The target is the phosphoribosylformylglycinamidine synthase subunit PurS.

Target sequence: MLIAKVYITLKKGILDPQGKAVKGALHSLGYEEVKEVRVGKYIELTFEDGDLSLLKDKVDEMCKRILTNPIIEDYTFEIVEG

Starting antibody Fv, with its heavy chain (HC) and light chain (LC) each numbered sequentially: VH: QVQLVQSGAEVKKPGSSVKVSCKASGGSIRTSLISWVRQAPGQGLEWMGWIIPIYEATNYAQKFQGRVIITADESSNTAYMELNSLKSEDTAVYYCAKAAQTLDLFGSLYYDLYFVIWGQGTMVTVSS VL: DIVLTQTPLSLPVSLGDQASISCRSSQSLLKFSNINSLHWYLQKPGQSPKLLIYKISNRFSGVPDRFSGSGSGTDFTLKISRVEAEDLGVYFCSQDAYDQPPTFGAGTKLELK

Predicted complex (target, then binder):
Amino acid sequence: MLIAKVYITLKKGILDPQGKAVKGALHSLGYEEVKEVRVGKYIELTFEDGDLSLLKDKVDEMCKRILTNPIIEDYTFEIVEG
Amino acid sequence: QVQLVQSGAEVKKPGSSVKVSCKASGGSIRTSLISWVRQAPGQGLEWMGWIIPIYEATNYAQKFQGRVIITADESSNTAYMELNSLKSEDTAVYYCAKAAQTLDLFGSLYYDLYFVIWGQGTMVTVSS
Amino acid sequence: DIVLTQTPLSLPVSLGDQASISCRSSQSLLKFSNINSLHWYLQKPGQSPKLLIYKISNRFSGVPDRFSGSGSGTDFTLKISRVEAEDLGVYFCSQDAYDQPPTFGAGTKLELK
């Protein structure tokens, strides 16, 4: 089995509204040392064994076409054996 | 149902600035991608930049970087485009336009850069 | 930047004619992640542009079925099966390829002979 681990975050310099809300909640509970909160998405895709090079291209295509919003998000991924 | 209504025509001298407003009704600009596009007389369309207010994100065309400032005031539901150091070449109709948007698989906003709603346009004339 | 070249720049027609407008991009739009990144607008005299066709072939709400879009890669076409008076104006193609500034063609004026 091959597992693609996809990490999605808002682009650098973009305000994270969910992160801002979480930061506010943390501050109201007394955790004022928190300077910034960034909230992302984590996606695992499971595949049968196969050509790793072809799979990397397919996962990259999936990220660009459907898994991310390219105007506001960046992604990275890695493929591991599971 | 969203409508965009722009401020009136302006006559400006070279070296001055102009600030055009774009007021939305029938929906909030907070989650919208609002773009600015201009059209010189008898010419085609030229993209200037966009803003997404909820993300406090802007993007400017390279040609206008350093001269254009795009802002939004969510309380008045209004976007603004300010163009500085005006030249006669800046004489044009300036449009605001709302980009297409949907929800992605996670229920988050997804934007394209084709424009589904346009303001009526604002003529800016730069002459001495 | 991606340059869109429209031909013809002027298209004289009679009402009822079929019309065909070409848009050619300086780069294949298939090499970007959003592969259907070509759109068409109509601007009637004295009006703002209005979206006509999005993502190559999808008619926007309220657009009659006499309008159709097609193409791939670098070559795209807008067709009007039977030109009506309300179709007269300037047609622009545009692209929104990923990580590129949006750009527009120079326009094609559809006008009566």

All structures and effects described here come from computation, and none has been measured in an experiment.

The first variant changes HC alanine 57 to tyrosine and LC lysine 31 to tyrosine, and is predicted to improve binding over the starting design. In CDR-H2, HC Tyr57 rests against target Ile14 as the alanine did, but offers this hydrophobic loop residue a broader surface. Position 31 in CDR-L1 makes no stable contact with either side chain, although its neighbour LC Phe32 now reaches target Glu61 and Lys64, and HC Asp104 meets target Asn69. Either edit could be responsible. Both are kept, and this variant becomes the reference, the best design so far, on which new edits are made and against which they are judged.

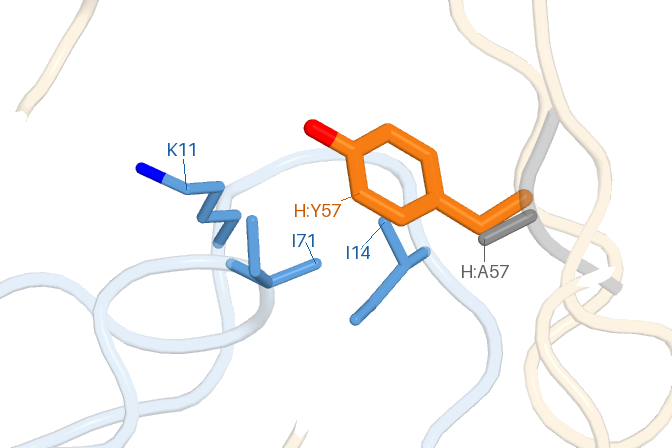
HC alanine 57 to tyrosine, with the old side chain in gray, the new one in orange, and target Lys11, Ile14 and Ile71 in blue. In every panel, a dashed line is a polar contact in that particular model; the text follows the consensus of the predictions, so the two can differ.

Changing HC isoleucine 54 to methionine, LC tyrosine 98 to histidine and LC glutamine 100 to tyrosine is predicted to improve binding. HC Met54 takes over the isoleucine's contact with target Pro17. In CDR-L3, Tyr98 lay against target Lys64 and Pro70, whereas the smaller His98 lies against Pro70 and Ile71. LC position 100 has no lasting contact before or after. HC Asp104 loses both its salt bridge to target Lys41 and its contact with Asn69, so the contacts do not readily explain the gain. All three edits pass into the new reference.

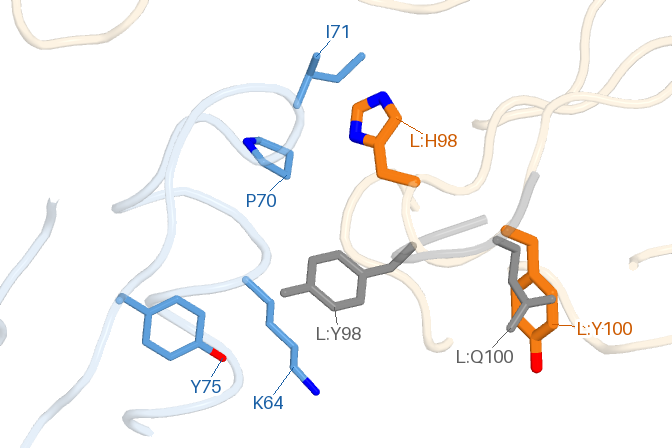
LC tyrosine 98 to histidine and glutamine 100 to tyrosine, with target Lys64, Pro70, Ile71 and Tyr75.

The next variant takes HC tyrosine 57 to alanine and LC phenylalanine 32 to alanine, and is predicted to impair binding greatly. In the reference, HC Tyr57 spans target Lys11 and Ile14, while alanine reaches only Ile14. LC Phe32 only grazes target Arg65 in this reference, and Ala32 settles near Glu61. LC Ile35 gains a contact with target Arg65 and the HC Asp104 salt bridge returns, but these apparently cannot make up for the missing aromatic rings. The reference stays as it was.

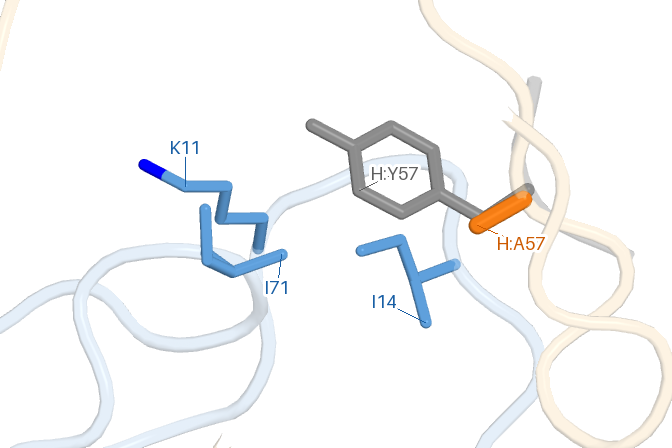
HC tyrosine 57 to alanine, with target Lys11, Ile14 and Ile71.

HC leucine 109 to threonine, paired with LC asparagine 34 to aspartate, is predicted to improve binding. Position 109 in CDR-H3 hydrogen-bonds to target Asn69 through its backbone, and that bond survives the change of side chain. LC Asn34 had no regular partner, but the similarly sized, negatively charged Asp34 forms a salt bridge with Arg65 on a target helix. This charge pairing is the likeliest source of the gain, although the edits are not tested separately. LC Ser33 meanwhile loses touch with target Lys64. Both edits are carried forward in the new reference.

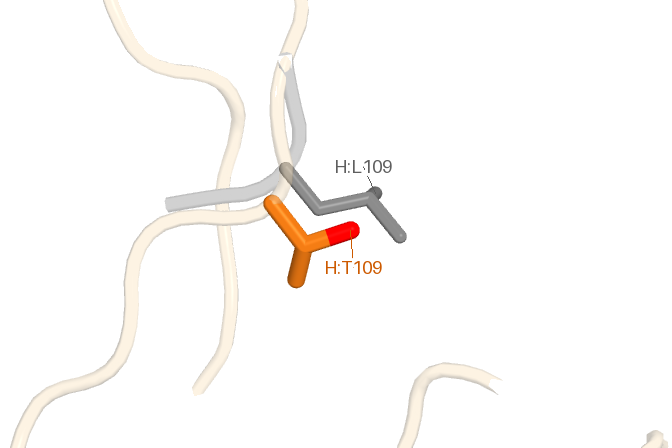
HC leucine 109 to threonine, with no target residue near enough to be drawn.

With HC isoleucine 52 to valine and LC phenylalanine 32 to leucine, the variant is predicted to impair binding. HC Ile52 brushes target Ile71 and Ile72, which the shorter valine does not reach. LC Phe32 now lies across target Glu61, Lys64 and Arg65, and leucine retains only Lys64. A flat ring probably covers the carbon stems of these long, charged side chains better than a branched side chain can. New contacts from HC Tyr57 to target Ile71 and from LC His98 to target Pro70 do not offset the losses, and the edits are dropped.

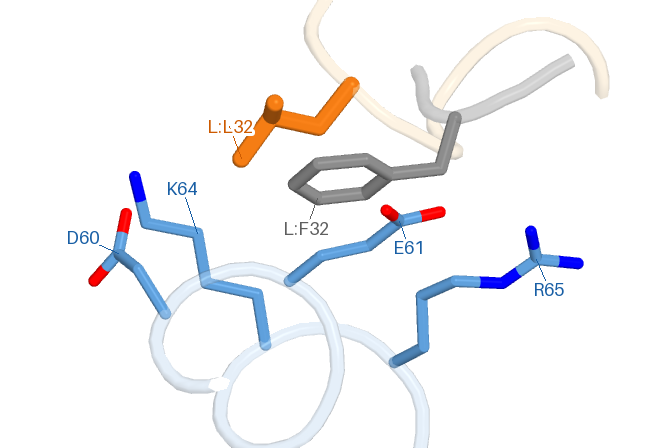
LC phenylalanine 32 to leucine, with target Asp60, Glu61, Lys64 and Arg65.

Three HC edits, methionine 54 to leucine, phenylalanine 106 to leucine and tyrosine 110 to phenylalanine, are together predicted to impair binding severely. Leu54 sits against target Pro17, which Met54 only skims in this reference. The losses are in CDR-H3. Phe106 covers Lys41 and Ile43 on a target strand, and leucine gives up Ile43. Tyr110 lies along target Asn69 and Pro70, and phenylalanine gives up Pro70. Thinner packing at either site may account for the result. The reference is unchanged.

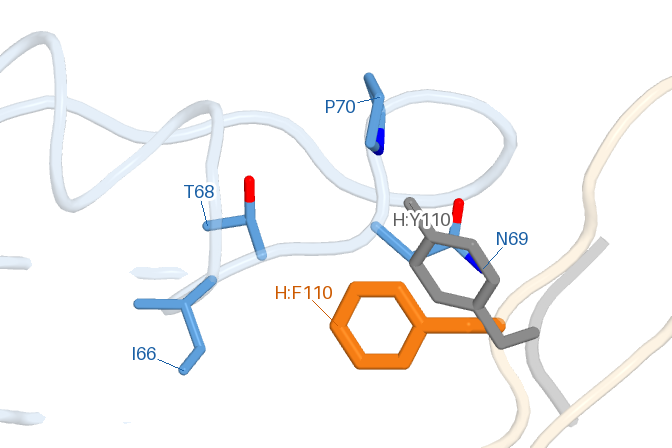
HC tyrosine 110 to phenylalanine, with target Ile66, Thr68, Asn69 and Pro70.

Changing HC serine 108 to histidine and LC phenylalanine 32 to threonine is predicted to impair binding by a wide margin. HC position 108 trades a faint contact with target Asn69 for equally faint ones with Gln18 and Lys41. The small, polar LC Thr32 holds none of the ring's contacts on the target helix, and the salt bridge from LC Asp34 to target Arg65 also disappears, although LC His98 picks up target Pro70. This suggests that CDR-L1 has loosened its hold on the helix. Neither edit is retained.

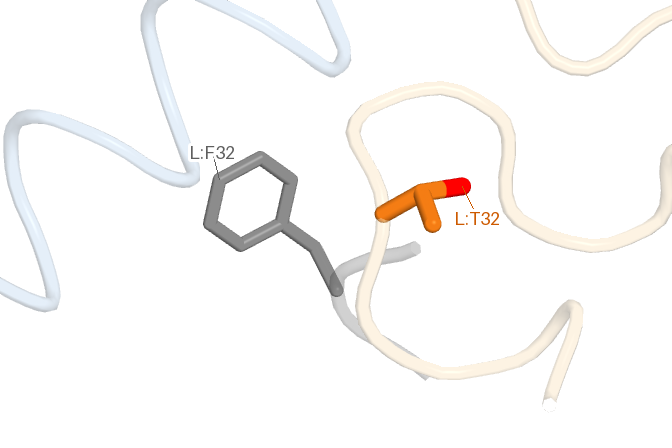
LC phenylalanine 32 to threonine, with the earlier binder superimposed on the new pose and no target residue close enough to show.

A variant carrying HC leucine 105 to glycine and HC tyrosine 110 to tryptophan is predicted to impair binding sharply. Leu105 makes a hydrophobic contact with target Ile66, which glycine cannot, and glycine may also make the loop more flexible. Trp110 keeps target Asn69 and Pro70 and extends to Ile66 and Thr68. HC Asp104 regains its salt bridge to target Lys41, while HC Tyr57 loses target Lys11. Wider contact from a larger ring is therefore no guarantee of a better design, and the reference stands.

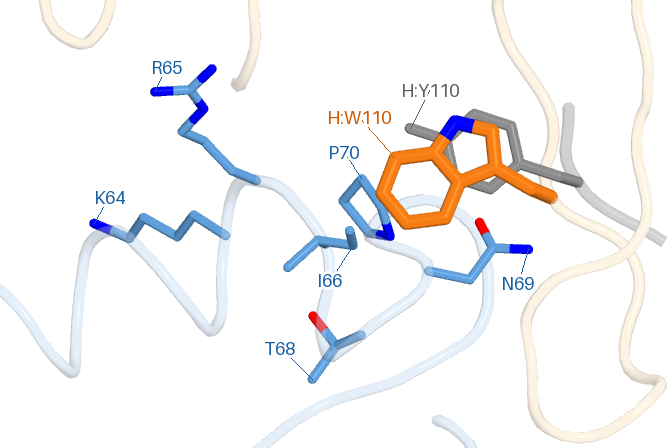
HC tyrosine 110 to tryptophan, with target residues including Ile66, Thr68, Asn69 and Pro70.

Returning HC tyrosine 57 to alanine and LC tyrosine 31 to lysine is predicted to impair binding. HC Ala57 again keeps target Ile14 but loses Lys11. LC Tyr31 leans on target Lys64 in the current reference, and lysine makes no such contact, perhaps because a positive charge is unwelcome near target Lys64 and Arg65. The reversal supports the two tyrosines as a pair without showing which matters more, and both stay.

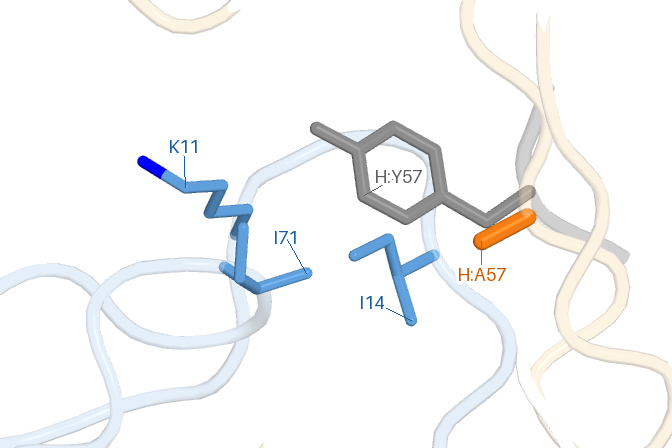
HC tyrosine 57 to alanine, shown beside target Lys11, Ile14 and Ile71.

HC tyrosine 55 to arginine, combined with HC tyrosine 110 to leucine, is predicted to impair binding drastically. No reliable bound arrangement emerges, so only the old contacts can be read. HC Tyr55 nestles among target Leu10, Ile14, Pro17 and Ile72, and its backbone hydrogen-bonds to that of target Leu15. A charged arginine is probably ill suited to this hydrophobic patch, and the second edit simultaneously removes the ring from target Asn69 and Pro70. The variant is set aside.

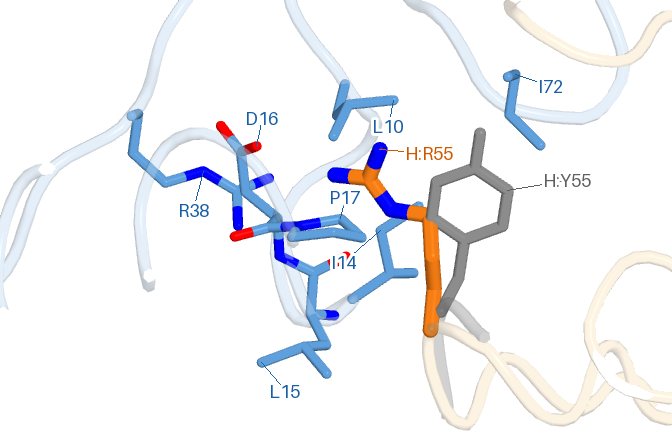
HC tyrosine 55 to arginine, with the variant superimposed on the earlier pose near target Leu10, Ile14, Leu15, Pro17 and Ile72.

When HC tyrosine 57 to alanine is paired with HC serine 108 to aspartate, the variant is predicted to impair binding greatly. Ala57 once more loses target Lys11. Asp108 replaces the serine's light touch on target Asn69 with a salt bridge to Lys41, but also sits close to the negatively charged target Glu73. Repulsion there may cancel the benefit of the bridge, leaving the lost tyrosine uncompensated even though LC His98 gains target Pro70. The reference is kept.

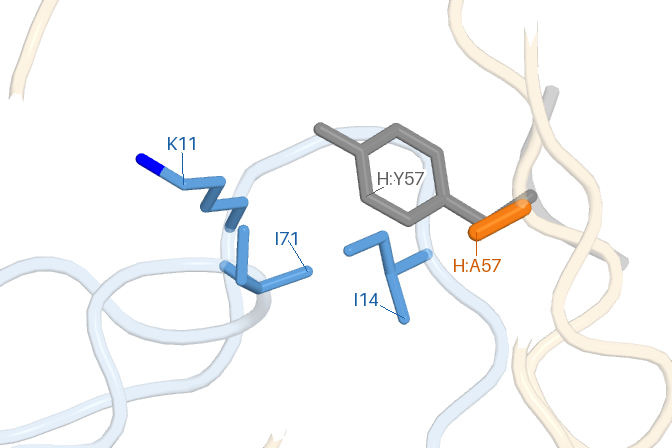
HC tyrosine 57 to alanine, drawn with target Lys11, Ile14 and Ile71.

Changing HC glutamate 56 to phenylalanine and LC phenylalanine 32 to tyrosine is predicted to impair binding. HC Phe56 touches target Leu15 just as the glutamate did and finds no new partner. LC Tyr32 differs from phenylalanine by only a hydroxyl, yet loses its hold on target Glu61, Lys64 and Arg65, while LC His98 gains target Pro70. The hydroxyl may not fit where the ring sits, which would mean that being aromatic is not enough here. Both edits are discarded.

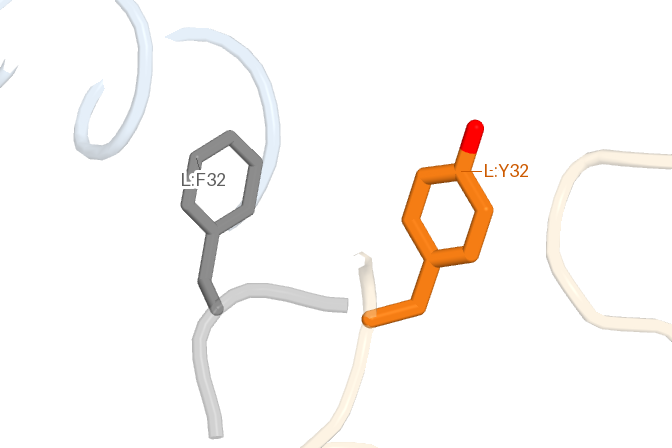
LC phenylalanine 32 to tyrosine, with the earlier binder overlaid on the new pose and no target residue within drawing range.

Together, HC tyrosine 57 to lysine and HC leucine 113 to glutamine are predicted to impair binding severely. The variant cannot be placed on the target with confidence. Judging from the old contacts, lysine would bring a positive charge near target Lys11 and remove the ring from Ile14, while glutamine would put a polar amide where Leu113 meets the hydrophobic target Ile71. Either mismatch could be the cause, and the reference does not change.

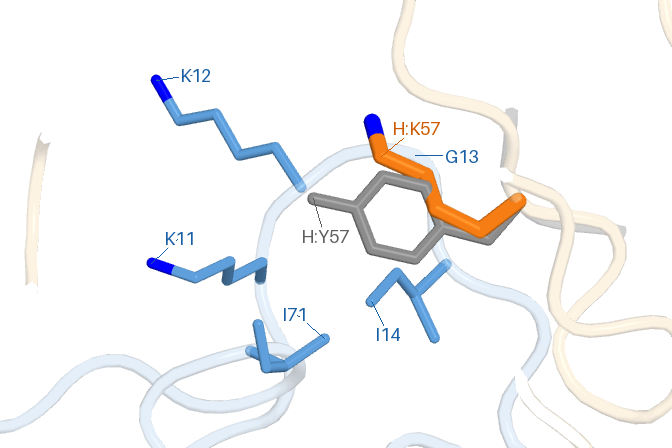
HC tyrosine 57 to lysine, with target Lys11, Lys12, Gly13, Ile14 and Ile71.

The combination of HC phenylalanine 106 to proline and LC aspartate 34 to asparagine is predicted to impair binding heavily. Here too the bound position is uncertain. Proline removes the ring that covered target Lys41 and Ile43 and may distort the CDR-H3 backbone, while the neutral asparagine cannot form a salt bridge with target Arg65. Neither edit goes forward.

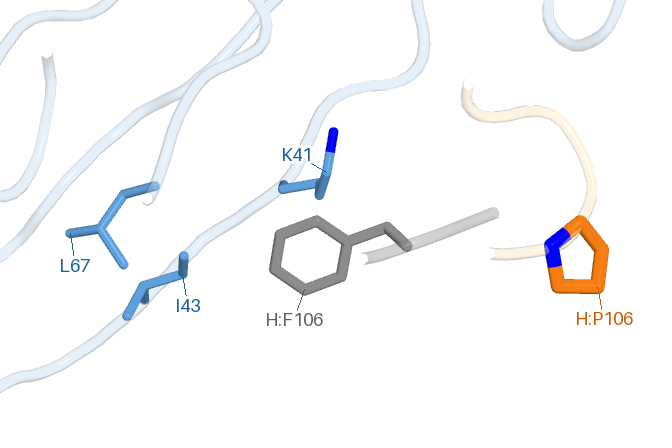
HC phenylalanine 106 to proline, with the variant overlaid on the earlier pose near target Lys41, Ile43 and Leu67.

HC phenylalanine 106 to tyrosine with HC tyrosine 110 to alanine is predicted to impair binding. Tyr106 keeps target Lys41 and Ile43, adds Leu67 and hydrogen-bonds to that residue's backbone. Ala110, however, loses target Pro70 and scarcely reaches Asn69. The loss at HC position 110 plausibly outweighs any benefit at 106, but Tyr106 is not tested alone. The reference stands.

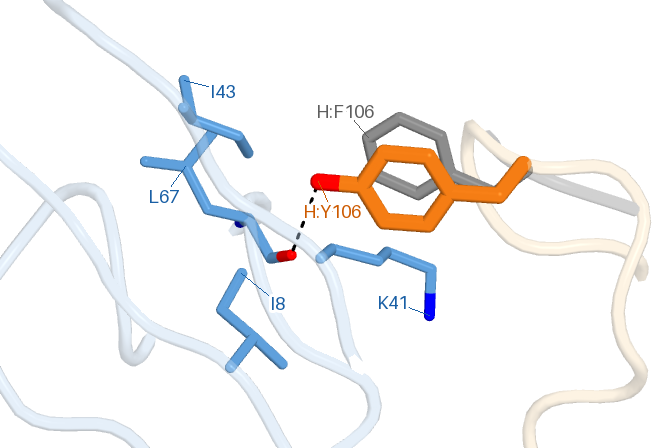
HC phenylalanine 106 to tyrosine, with target Ile8, Lys41, Ile43 and Leu67.

The best design overall is the fourth variant, which carries HC Met54, Tyr57 and Thr109 and LC Tyr31, Asp34, His98 and Tyr100. It is predicted to bind far better than the starting design, although its modelled interface is only moderately certain.

Final sequence: VH: QVQLVQSGAEVKKPGSSVKVSCKASGGSIRTSLISWVRQAPGQGLEWMGWIIPMYEYTNYAQKFQGRVIITADESSNTAYMELNSLKSEDTAVYYCAKAAQTLDLFGSTYYDLYFVIWGQGTMVTVSS VL: DIVLTQTPLSLPVSLGDQASISCRSSQSLLYFSDINSLHWYLQKPGQSPKLLIYKISNRFSGVPDRFSGSGSGTDFTLKISRVEAEDLGVYFCSQDAHDYPPTFGAGTKLELK

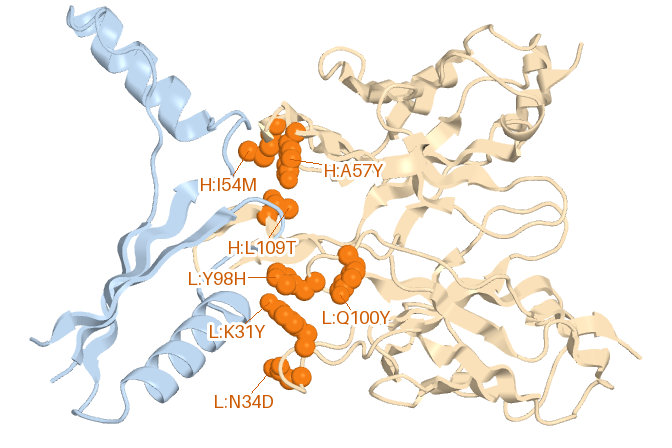
The whole final complex, with the target in pale blue, the binder in pale orange and the side chains that differ from the start as orange spheres.

Every variant combines edits, so the preferences at single positions are inferences. The predictions favor a binder that covers this target's hydrophobic patches with aromatic and aliphatic side chains. In CDR-H2, that means Tyr55 among target Leu10, Ile14, Pro17 and Ile72, and Tyr57 across target Lys11 and Ile14. In CDR-H3, it means a ring at 106 over target Lys41 and Ile43, leucine at 105 against target Ile66, and tyrosine at 110 along target Asn69 and Pro70, with the backbone of 109 bonded to Asn69. HC Trp50, Tyr111 and Leu113 surround target Ile71. On the target helix bearing Glu61, Lys64 and Arg65, the predictions favor LC Tyr31, phenylalanine specifically at LC 32, and a negative charge at LC 34 to pair with Arg65.

The predictions argue against shrinking these side chains, putting charged or polar ones on the hydrophobic patches, and placing glycine at HC 105 or proline at HC 106. They also give little reason to pursue a salt bridge to target Lys41: the best design lacks one, and the acidic side chains that form it can end up close to target Glu73.